# Side-chain swaps in a nanobody designed against BH1408

The target was the BH1408 protein from Halalkalibacterium halodurans.

Target sequence: MIIREATVQDYEEVARLHTQVHEAHVKERGDIFRSNEPTLNPSFFQAAVQGEKSTVLVFVDEREKIGAYSVIHLVQTPLLPTMQQRKTVYISDLCVDETRRGGGIGRLIFEAIISYGKAHQVDAIELDVYDFNDRAKAFYHSLGMRCQKQTMELPL

Starting nanobody, numbered sequentially along the chain: QVQLVESGGGLVQAGASLRLSCAASGSVTGAKWEWYGWYRQAPGKQRELVAAIYVGDDSTNYADSVKGRFTISRDRAKNMVYLQMNSLKPEDTAVYYCNFIYVKGGQDGDSWGQGTQVTVSS

Predicted starting complex, target first:
Amino acid sequence: MIIREATVQDYEEVARLHTQVHEAHVKERGDIFRSNEPTLNPSFFQAAVQGEKSTVLVFVDEREKIGAYSVIHLVQTPLLPTMQQRKTVYISDLCVDETRRGGGIGRLIFEAIISYGKAHQVDAIELDVYDFNDRAKAFYHSLGMRCQKQTMELPL
Amino acid sequence: QVQLVESGGGLVQAGASLRLSCAASGSVTGAKWEWYGWYRQAPGKQRELVAAIYVGDDSTNYADSVKGRFTISRDRAKNMVYLQMNSLKPEDTAVYYCNFIYVKGGQDGDSWGQGTQVTVSS
């Protein structure tokens, strides 16, 4: 079992996991999300794997099957007169195969993300999570993350 | 959303230079990560990345086949992306597409231009 960087050849296995998480969002907020095939944009995946300011991390089991992945980006905020410049790692995806959840795989990937952030001397690790996703929120809180801001919604 | 229009393609002789332009309009509010890129597709081949520029810090990424010959750059005020192509070879013949990729709220998206033809004769 190892964590490694993905290659473009890992797309199909990563896309399978992306679809699991995406369909969960469709189920909870079908007014915001819809099903699609594929759910993971191939051009985005290629950019994330091949770019110098991003990487895709995969957890690979003993059978060389991908059981989890994360897409992470190095982000620098623009220079604005009223804001400090910050360098962060942004997690756009962190998905664990639904059959493998509860085994600590998500924590292992997150520890690798922390190491990546430290190596790049970032100020913080950031992500977005929809409010309905109590499991994800509890997981990130257990890792020491806290809410930075909220997007508020008034349905009309 | 972002709309993209390429220009500057044409027919040139090997060794010549050409500059492609991409006019971008619109935006994705709240994007956390954004990239403008040039891709190309030759007849019978898959579309391939040529060059990219990251919106946050204007750092660049190039395919090995174009390193040292091509330069991607950006005019933020005019919302233009350029590809300067020097020392052109017949192998550079392709339709060149401007592309925008972004991440917002854990979701990704992209926009593509219609493409501009570059033909390099020997």

All structures and outcomes below were predicted computationally, and none was tested by experiment.

## CDR1 and its target neighbors

Variant W33F, in the binder's CDR1, behaved in the prediction as a binder equivalent to the starting design, which remained the current lead. W33 had rested against target H73, and F33 kept that contact while also reaching target K53. A smaller aromatic ring apparently served about as well here.

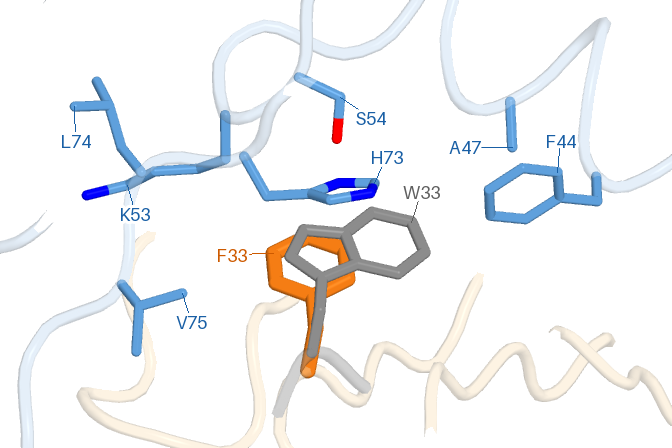
W33F, with the old side chain in gray, the new one in orange and target residues, including F44, K53 and H73, in blue. In every panel, a dashed line is a polar contact in that particular model; the discussion ignores those that don't recur across predictions.

The CDR1 swap G30D raised predicted binding and was carried forward. Neither glycine nor aspartate made a lasting contact with the target, so the contacts did not explain the gain. Replacing a flexible glycine can restrict the shapes a loop adopts, but that remained conjecture.

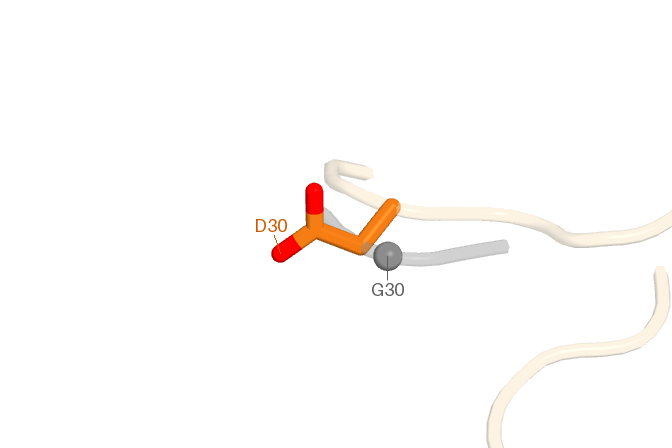
G30D, with no target residue near enough to be drawn.

In comparison to the current lead, the mutant carrying W33N showed a large loss of predicted affinity and was discarded. In the lead, W33 lay against target F44 and H73, whereas the mutant could not be placed reliably on the target. Since phenylalanine had been tolerated, these target rings probably needed a broad partner that a short, polar amide could not supply.

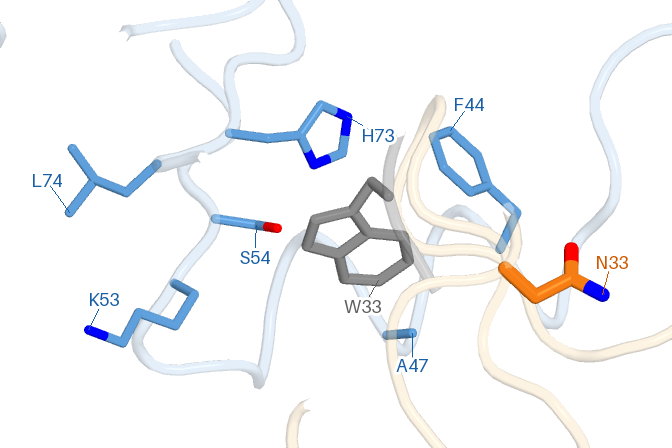
W33N laid onto the earlier design's pose, near target F44, K53, S54 and H73.

W35R, also in CDR1, was flagged as making little difference to computed affinity and was not kept. W35 had covered target A47 and G51, while R35 only grazed A47. Elsewhere, binder W33, N61 and I101 lost their contacts with target F44, Q50 and S43, respectively. New contacts from binder D57 to target Q76 and from binder V103 to target H73 may have offset those losses.

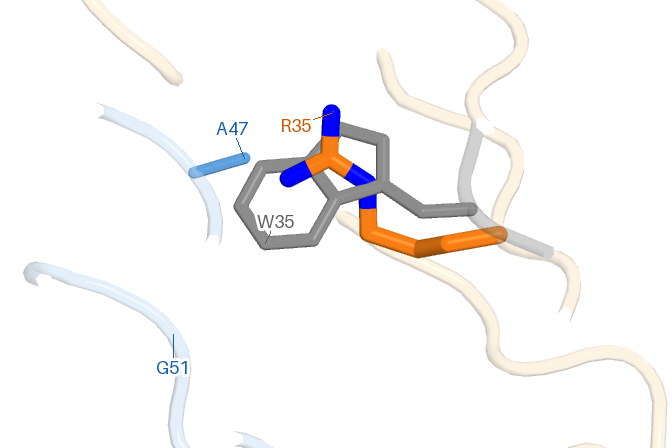
W35R beside target A47 and G51.

K32R, when placed in the current lead's CDR1, seemed inconsequential for predicted binding, so lysine stayed. Both side chains leaned on target Y90, and arginine added salt bridges to target E126 and D128. These brought no evident benefit, perhaps because pairing charges often barely repays the cost of taking them out of water.

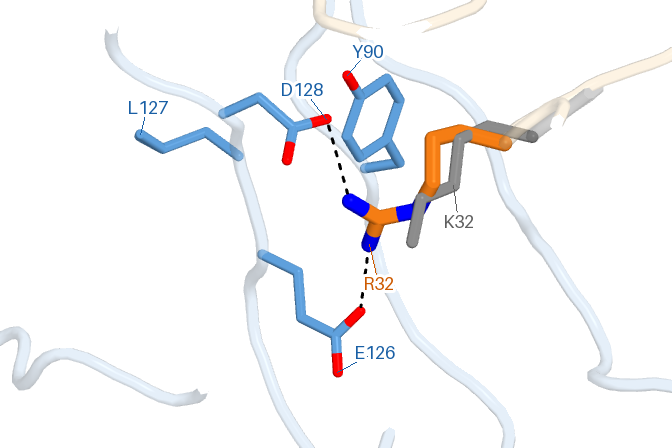
K32R with target Y90, E126 and D128.

## CDR3 near target H25, Y90 and Y130

Variant G106H, in CDR3, behaved as an improved binder in the model and joined G30D in the current lead. G106 had offered only a backbone hydrogen bond to target Y90, whereas H106 set its ring against target H25 and Y130. The bond to Y90 passed to the backbone of binder G105, while binder I101 gained contact with target A47 and binder V103 with target H73. The ring probably filled space among aromatic residues that glycine had left unused.

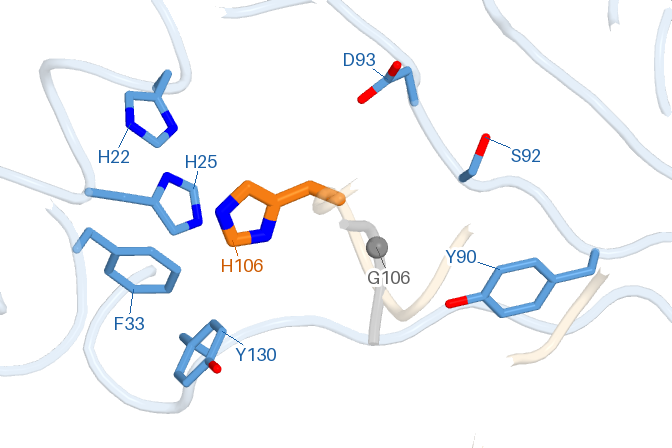
G106H among target H22, H25, F33, Y90 and Y130.

At the adjacent position, G105M sharply lowered predicted binding, and the lead was left unchanged. M105 preserved the backbone hydrogen bond to target Y90 and added packing against target D128 and Y130. However, binder I101 came away from target S43 and A47, and binder D110 from target N41. In this version of the loop, making room for methionine may have cost more along the rest of CDR3 than it gained locally.

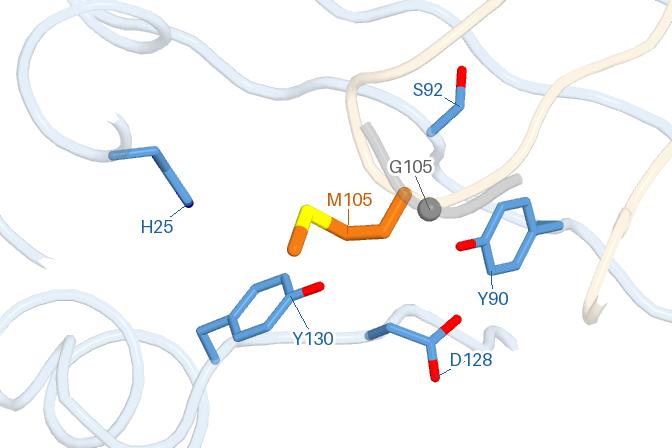
G105M with target H25, Y90, D128 and Y130.

## Binder positions facing target S43 to K53

Relative to the current lead, the mutant carrying I101P in CDR3 showed a steep drop in modelled affinity and was rejected. I101 had sat against target S43, F44 and A47, all in a helix, and no dependable binding pose emerged with proline. Proline lacks isoleucine's reach, constrains the backbone and removes its amide hydrogen, so either lost packing or a distorted loop could have been responsible.

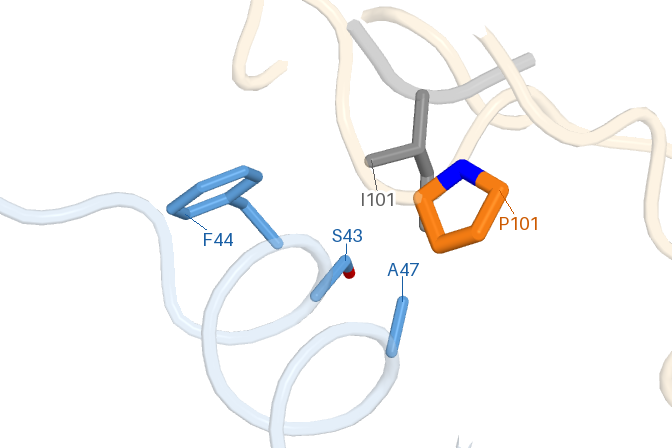
I101P superimposed on the earlier design's pose, beside target S43, F44 and A47.

The CDR1 swap W35Q was flagged for a large predicted loss of affinity and was dropped. Tryptophan's packing against target A47 and G51 shrank to a glancing contact with A47. Binder Y54 and D108 lost hydrogen bonds to the backbone of target K53 and N41, respectively, and binder D110 no longer rested on N41. Arginine had given up the same local packing without penalty in an earlier lead, so the wider disruption may have mattered more than the missing ring itself.

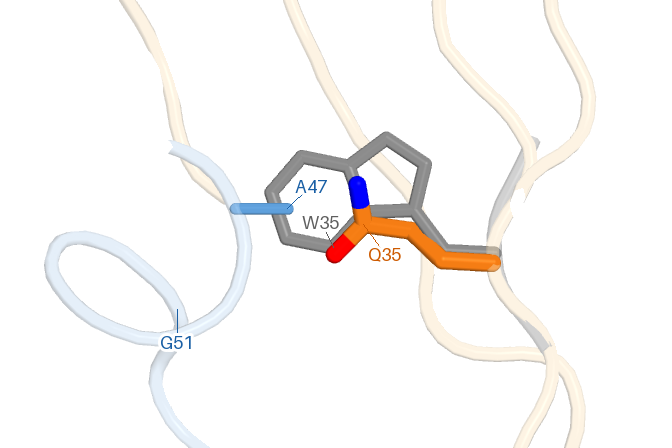
W35Q next to target A47 and G51.

It seemed that T60A, in CDR2, was of no consequence for computed binding, and the mutant did not replace the lead. Threonine and alanine both merely brushed target E52, which suggested that the threonine hydroxyl contributed little to the interface.

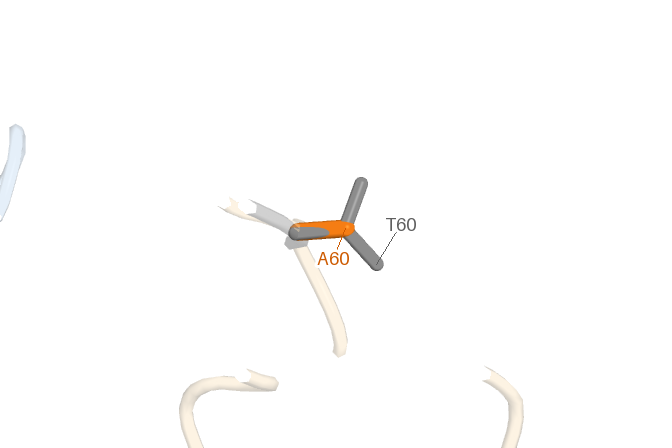
T60A, with no target residue close enough to appear.

## CDR3 together with CDR1 and CDR2

The variant combining T60A in CDR2 with G105M, H106F and D108S in CDR3 behaved as a better binder in the prediction, and all four swaps entered the current lead. Where H106 had met target H25 and Y130, F106 nestled among target H18, V21, H22, H25 and F33, and its backbone formed hydrogen bonds with H18 and the backbone of target S92. M105 kept the backbone bond to target Y90 and lay along target D128, V129 and Y130.

S108 still touched target F44. It gave up aspartate's hydrogen bond to the backbone of target N41, but also removed a negative charge near target D93. A60 stayed marginal at target E52. Binder W33 and Q107 gained hydrogen bonds to target S54 and H22, respectively, while binder I101 lost its packing with target A47 and binder D110 with target N41.

On their own, T60A had been neutral and G105M strongly unfavorable, so the gain probably depended on H106F, D108S or their interplay with the other swaps. One possibility was that F106, settling away from target Y130, left room there for methionine. No single swap could be credited.

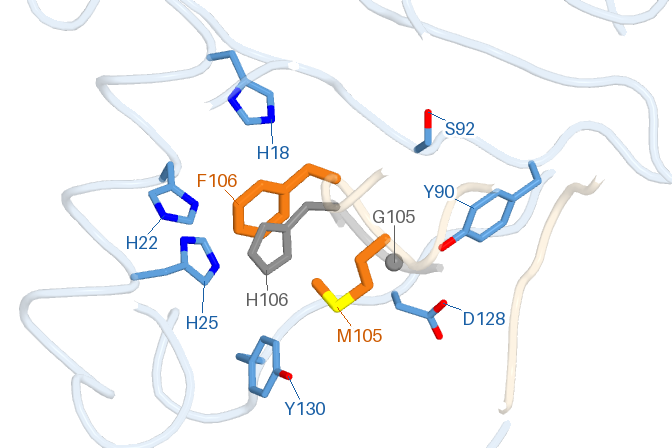
H106F and G105M amid target H18, H22, H25, Y90, S92, D128 and Y130.

Together, K32Y in CDR1, Y54D in CDR2, and M105G and F106V in CDR3 greatly lowered predicted binding, and none was kept. Y32 retained lysine's contact with target Y90, but D54 lost tyrosine's hydrogen bonds to the backbone of target E52 and K53 and only skimmed K53. G105 held the bond to Y90 without methionine's packing. V106 touched target F33 and Y130, losing the helix contacts from target H18 to H25 and phenylalanine's backbone bonds.

Binder W33 and Q107 also lost their hydrogen bonds, although W33 reached target A47, and binder V103 traded target H73 for Y90. Shrinking several well-engaged side chains plausibly caused the decline, but their shares could not be separated.

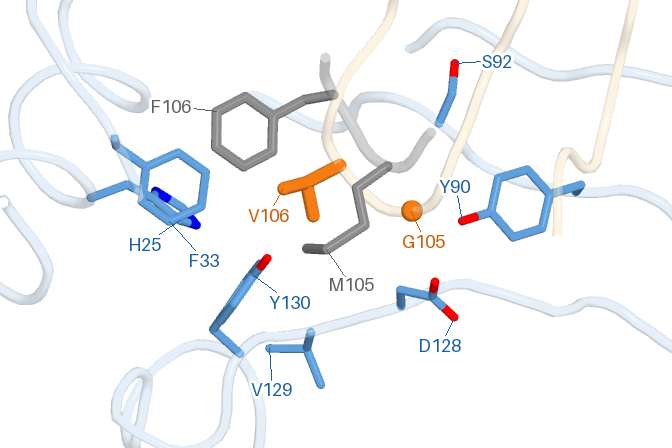
F106V and M105G with target H25, F33, Y90, D128 and Y130.

Compared with the current lead, the binder carrying D110Q in CDR3 showed a large loss of predicted affinity and was set aside. D110 had formed hydrogen bonds to target N41 and S43, whereas Q110 hardly engaged either. CDR1 shifted too: binder W33 exchanged its contact with target F44 and its hydrogen bond to target S54 for packing against K53 and S54, and binder W35 moved from target A47 to K53. The short carboxylate appeared to hold the binder in register in a way that the longer, neutral amide did not.

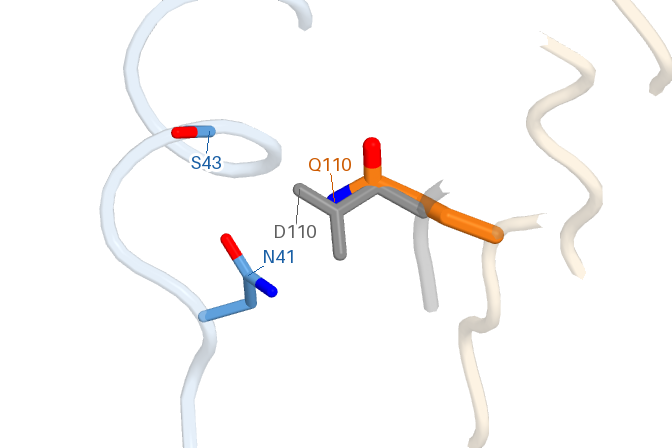
D110Q beside target N41 and S43.

The CDR3 mutant with V103L, F106L, S108V and D110E was flagged for a severe loss of computed affinity and went no further. In the lead, V103 had contacted target F44, H73 and S92, F106 the patch around target H22, S108 target F44, and D110 target N41 and S43. The mutant yielded no trustworthy pose from which to read new contacts. Although mostly conservative, the swaps altered length or shape, which suggested that matching hydrophobicity or charge was not enough for this loop.

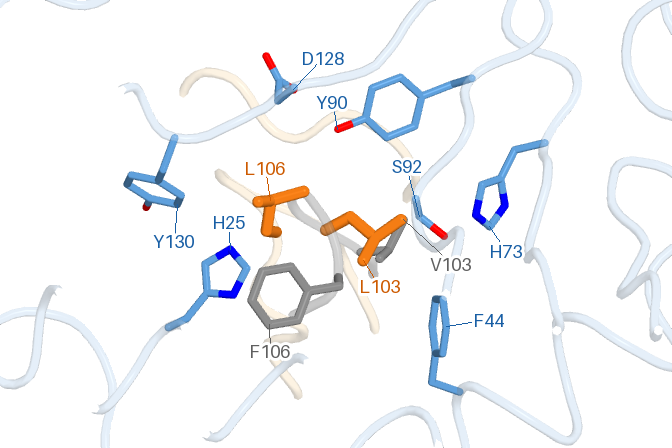
F106L and V103L with target H25, F44, H73, Y90 and S92.

K32W, W33L, A60K and M105Y, when placed across the current lead's three CDRs, seemed strongly unfavorable to predicted binding and were not adopted. W32 kept target Y90 and added target D128, while K60, like alanine, scarcely met target E52. L33 touched target H73 and V75 but lost tryptophan's contacts with target F44 and S54. Y105 packed much as methionine had, with a hydrogen bond to target H25 replacing the backbone bond to Y90.

Binder F106 additionally reached target D93 and C95, but binder Y54 lost its bonds to the target backbone and binder V103 left target H73. The new contacts apparently did not compensate for those displaced, though the responsible swap was not isolated.

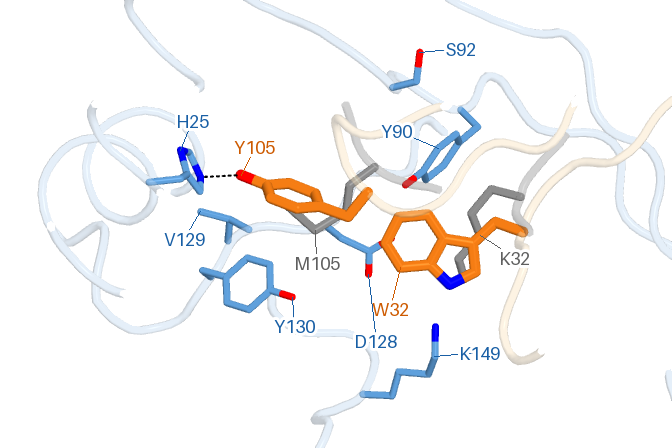
M105Y and K32W near target H25, Y90, D128, Y130 and K149.

## CDR2 and the target segment around E52

The variant with Y54F and D57E in CDR2 and K104R and G109L in CDR3 behaved as a badly compromised binder in the model, leaving the lead in place. Y54 had bonded to the backbone of target E52 and K53, and D57 had formed a salt bridge with K53 and touched target Q76. K104 and G109 had only grazed target Y90 and N41, respectively. The mutant's placement was too uncertain to assign contacts. Loss of the tyrosine hydroxyl was one plausible cause, but the longer acid or the changes to CDR3 could also have contributed.

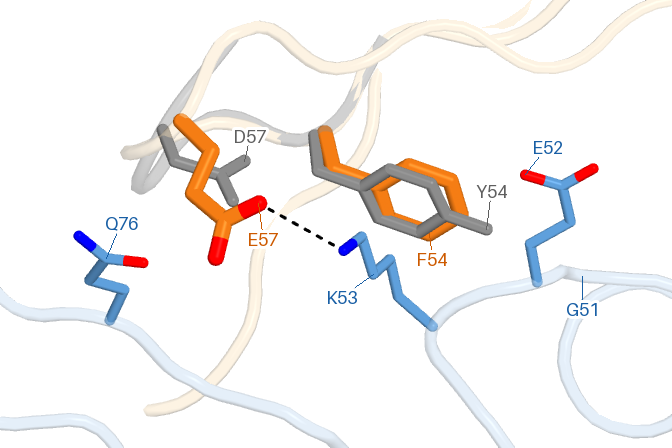
Y54F and D57E with target G51, E52, K53 and Q76.

The single CDR2 swap N61Y greatly lowered predicted binding and was not retained. N61 had lain against target E52 and hydrogen-bonded to its backbone, whereas Y61 made only faint contact with target Q50. Binder Y54 also lost its bonds to the backbone of target E52 and K53, bonding instead to that of target L74. The bulky ring probably could not reproduce the small amide's geometry and unsettled the neighboring hydrogen bonds.

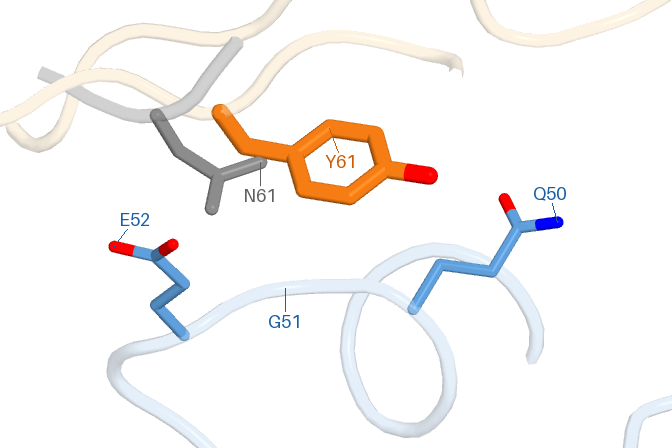
N61Y beside target Q50, G51 and E52.

## The interface as a whole

The best design overall carried G30D, T60A, G105M, G106F and D108S relative to the starting nanobody. It was predicted to bind far better than the start, and its interface was modelled with confidence.

Final sequence: QVQLVESGGGLVQAGASLRLSCAASGSVTDAKWEWYGWYRQAPGKQRELVAAIYVGDDSANYADSVKGRFTISRDRAKNMVYLQMNSLKPEDTAVYYCNFIYVKMFQSGDSWGQGTQVTVSS

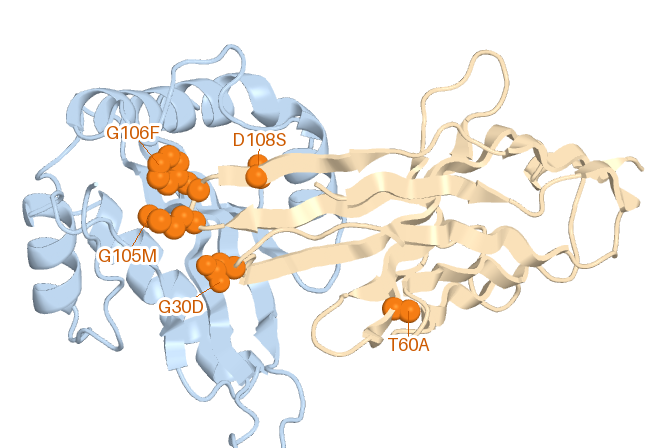
The final complex, with the target in pale blue, the binder in pale orange and the side chains that differ from the start as orange spheres.

The predictions favored a closely fitted CDR3, with a ring at binder position 106 near target H25. The best arrangement combined F106, against target H18 to H25 and F33, with M105 along target D128 to Y130 and a small, neutral S108 against target F44. Methionine at 105 was favored only in that combination. Branched hydrophobic side chains at binder 101 and 103 also lay against target F44, and aspartate was preferred to glutamine at binder 110, facing target N41 and S43.

In CDR1, the predictions favored an aromatic residue at 33 against target H73 and, for unexplained reasons, aspartate at 30. They accepted tryptophan or arginine at 35 and lysine or arginine at 32. In CDR2, they favored keeping Y54 and N61 as hydrogen-bonding partners for the target backbone around E52, with D57 paired to target K53, while position 60 took threonine or alanine.

The swaps to avoid, by these predictions, were amide side chains at binder 33, 35 or 110, proline at 101 and a bulky ring at 61. Added local contacts were no guarantee of better predicted binding, particularly when the hydrogen bonds from binder Y54 to the target backbone were lost along the way.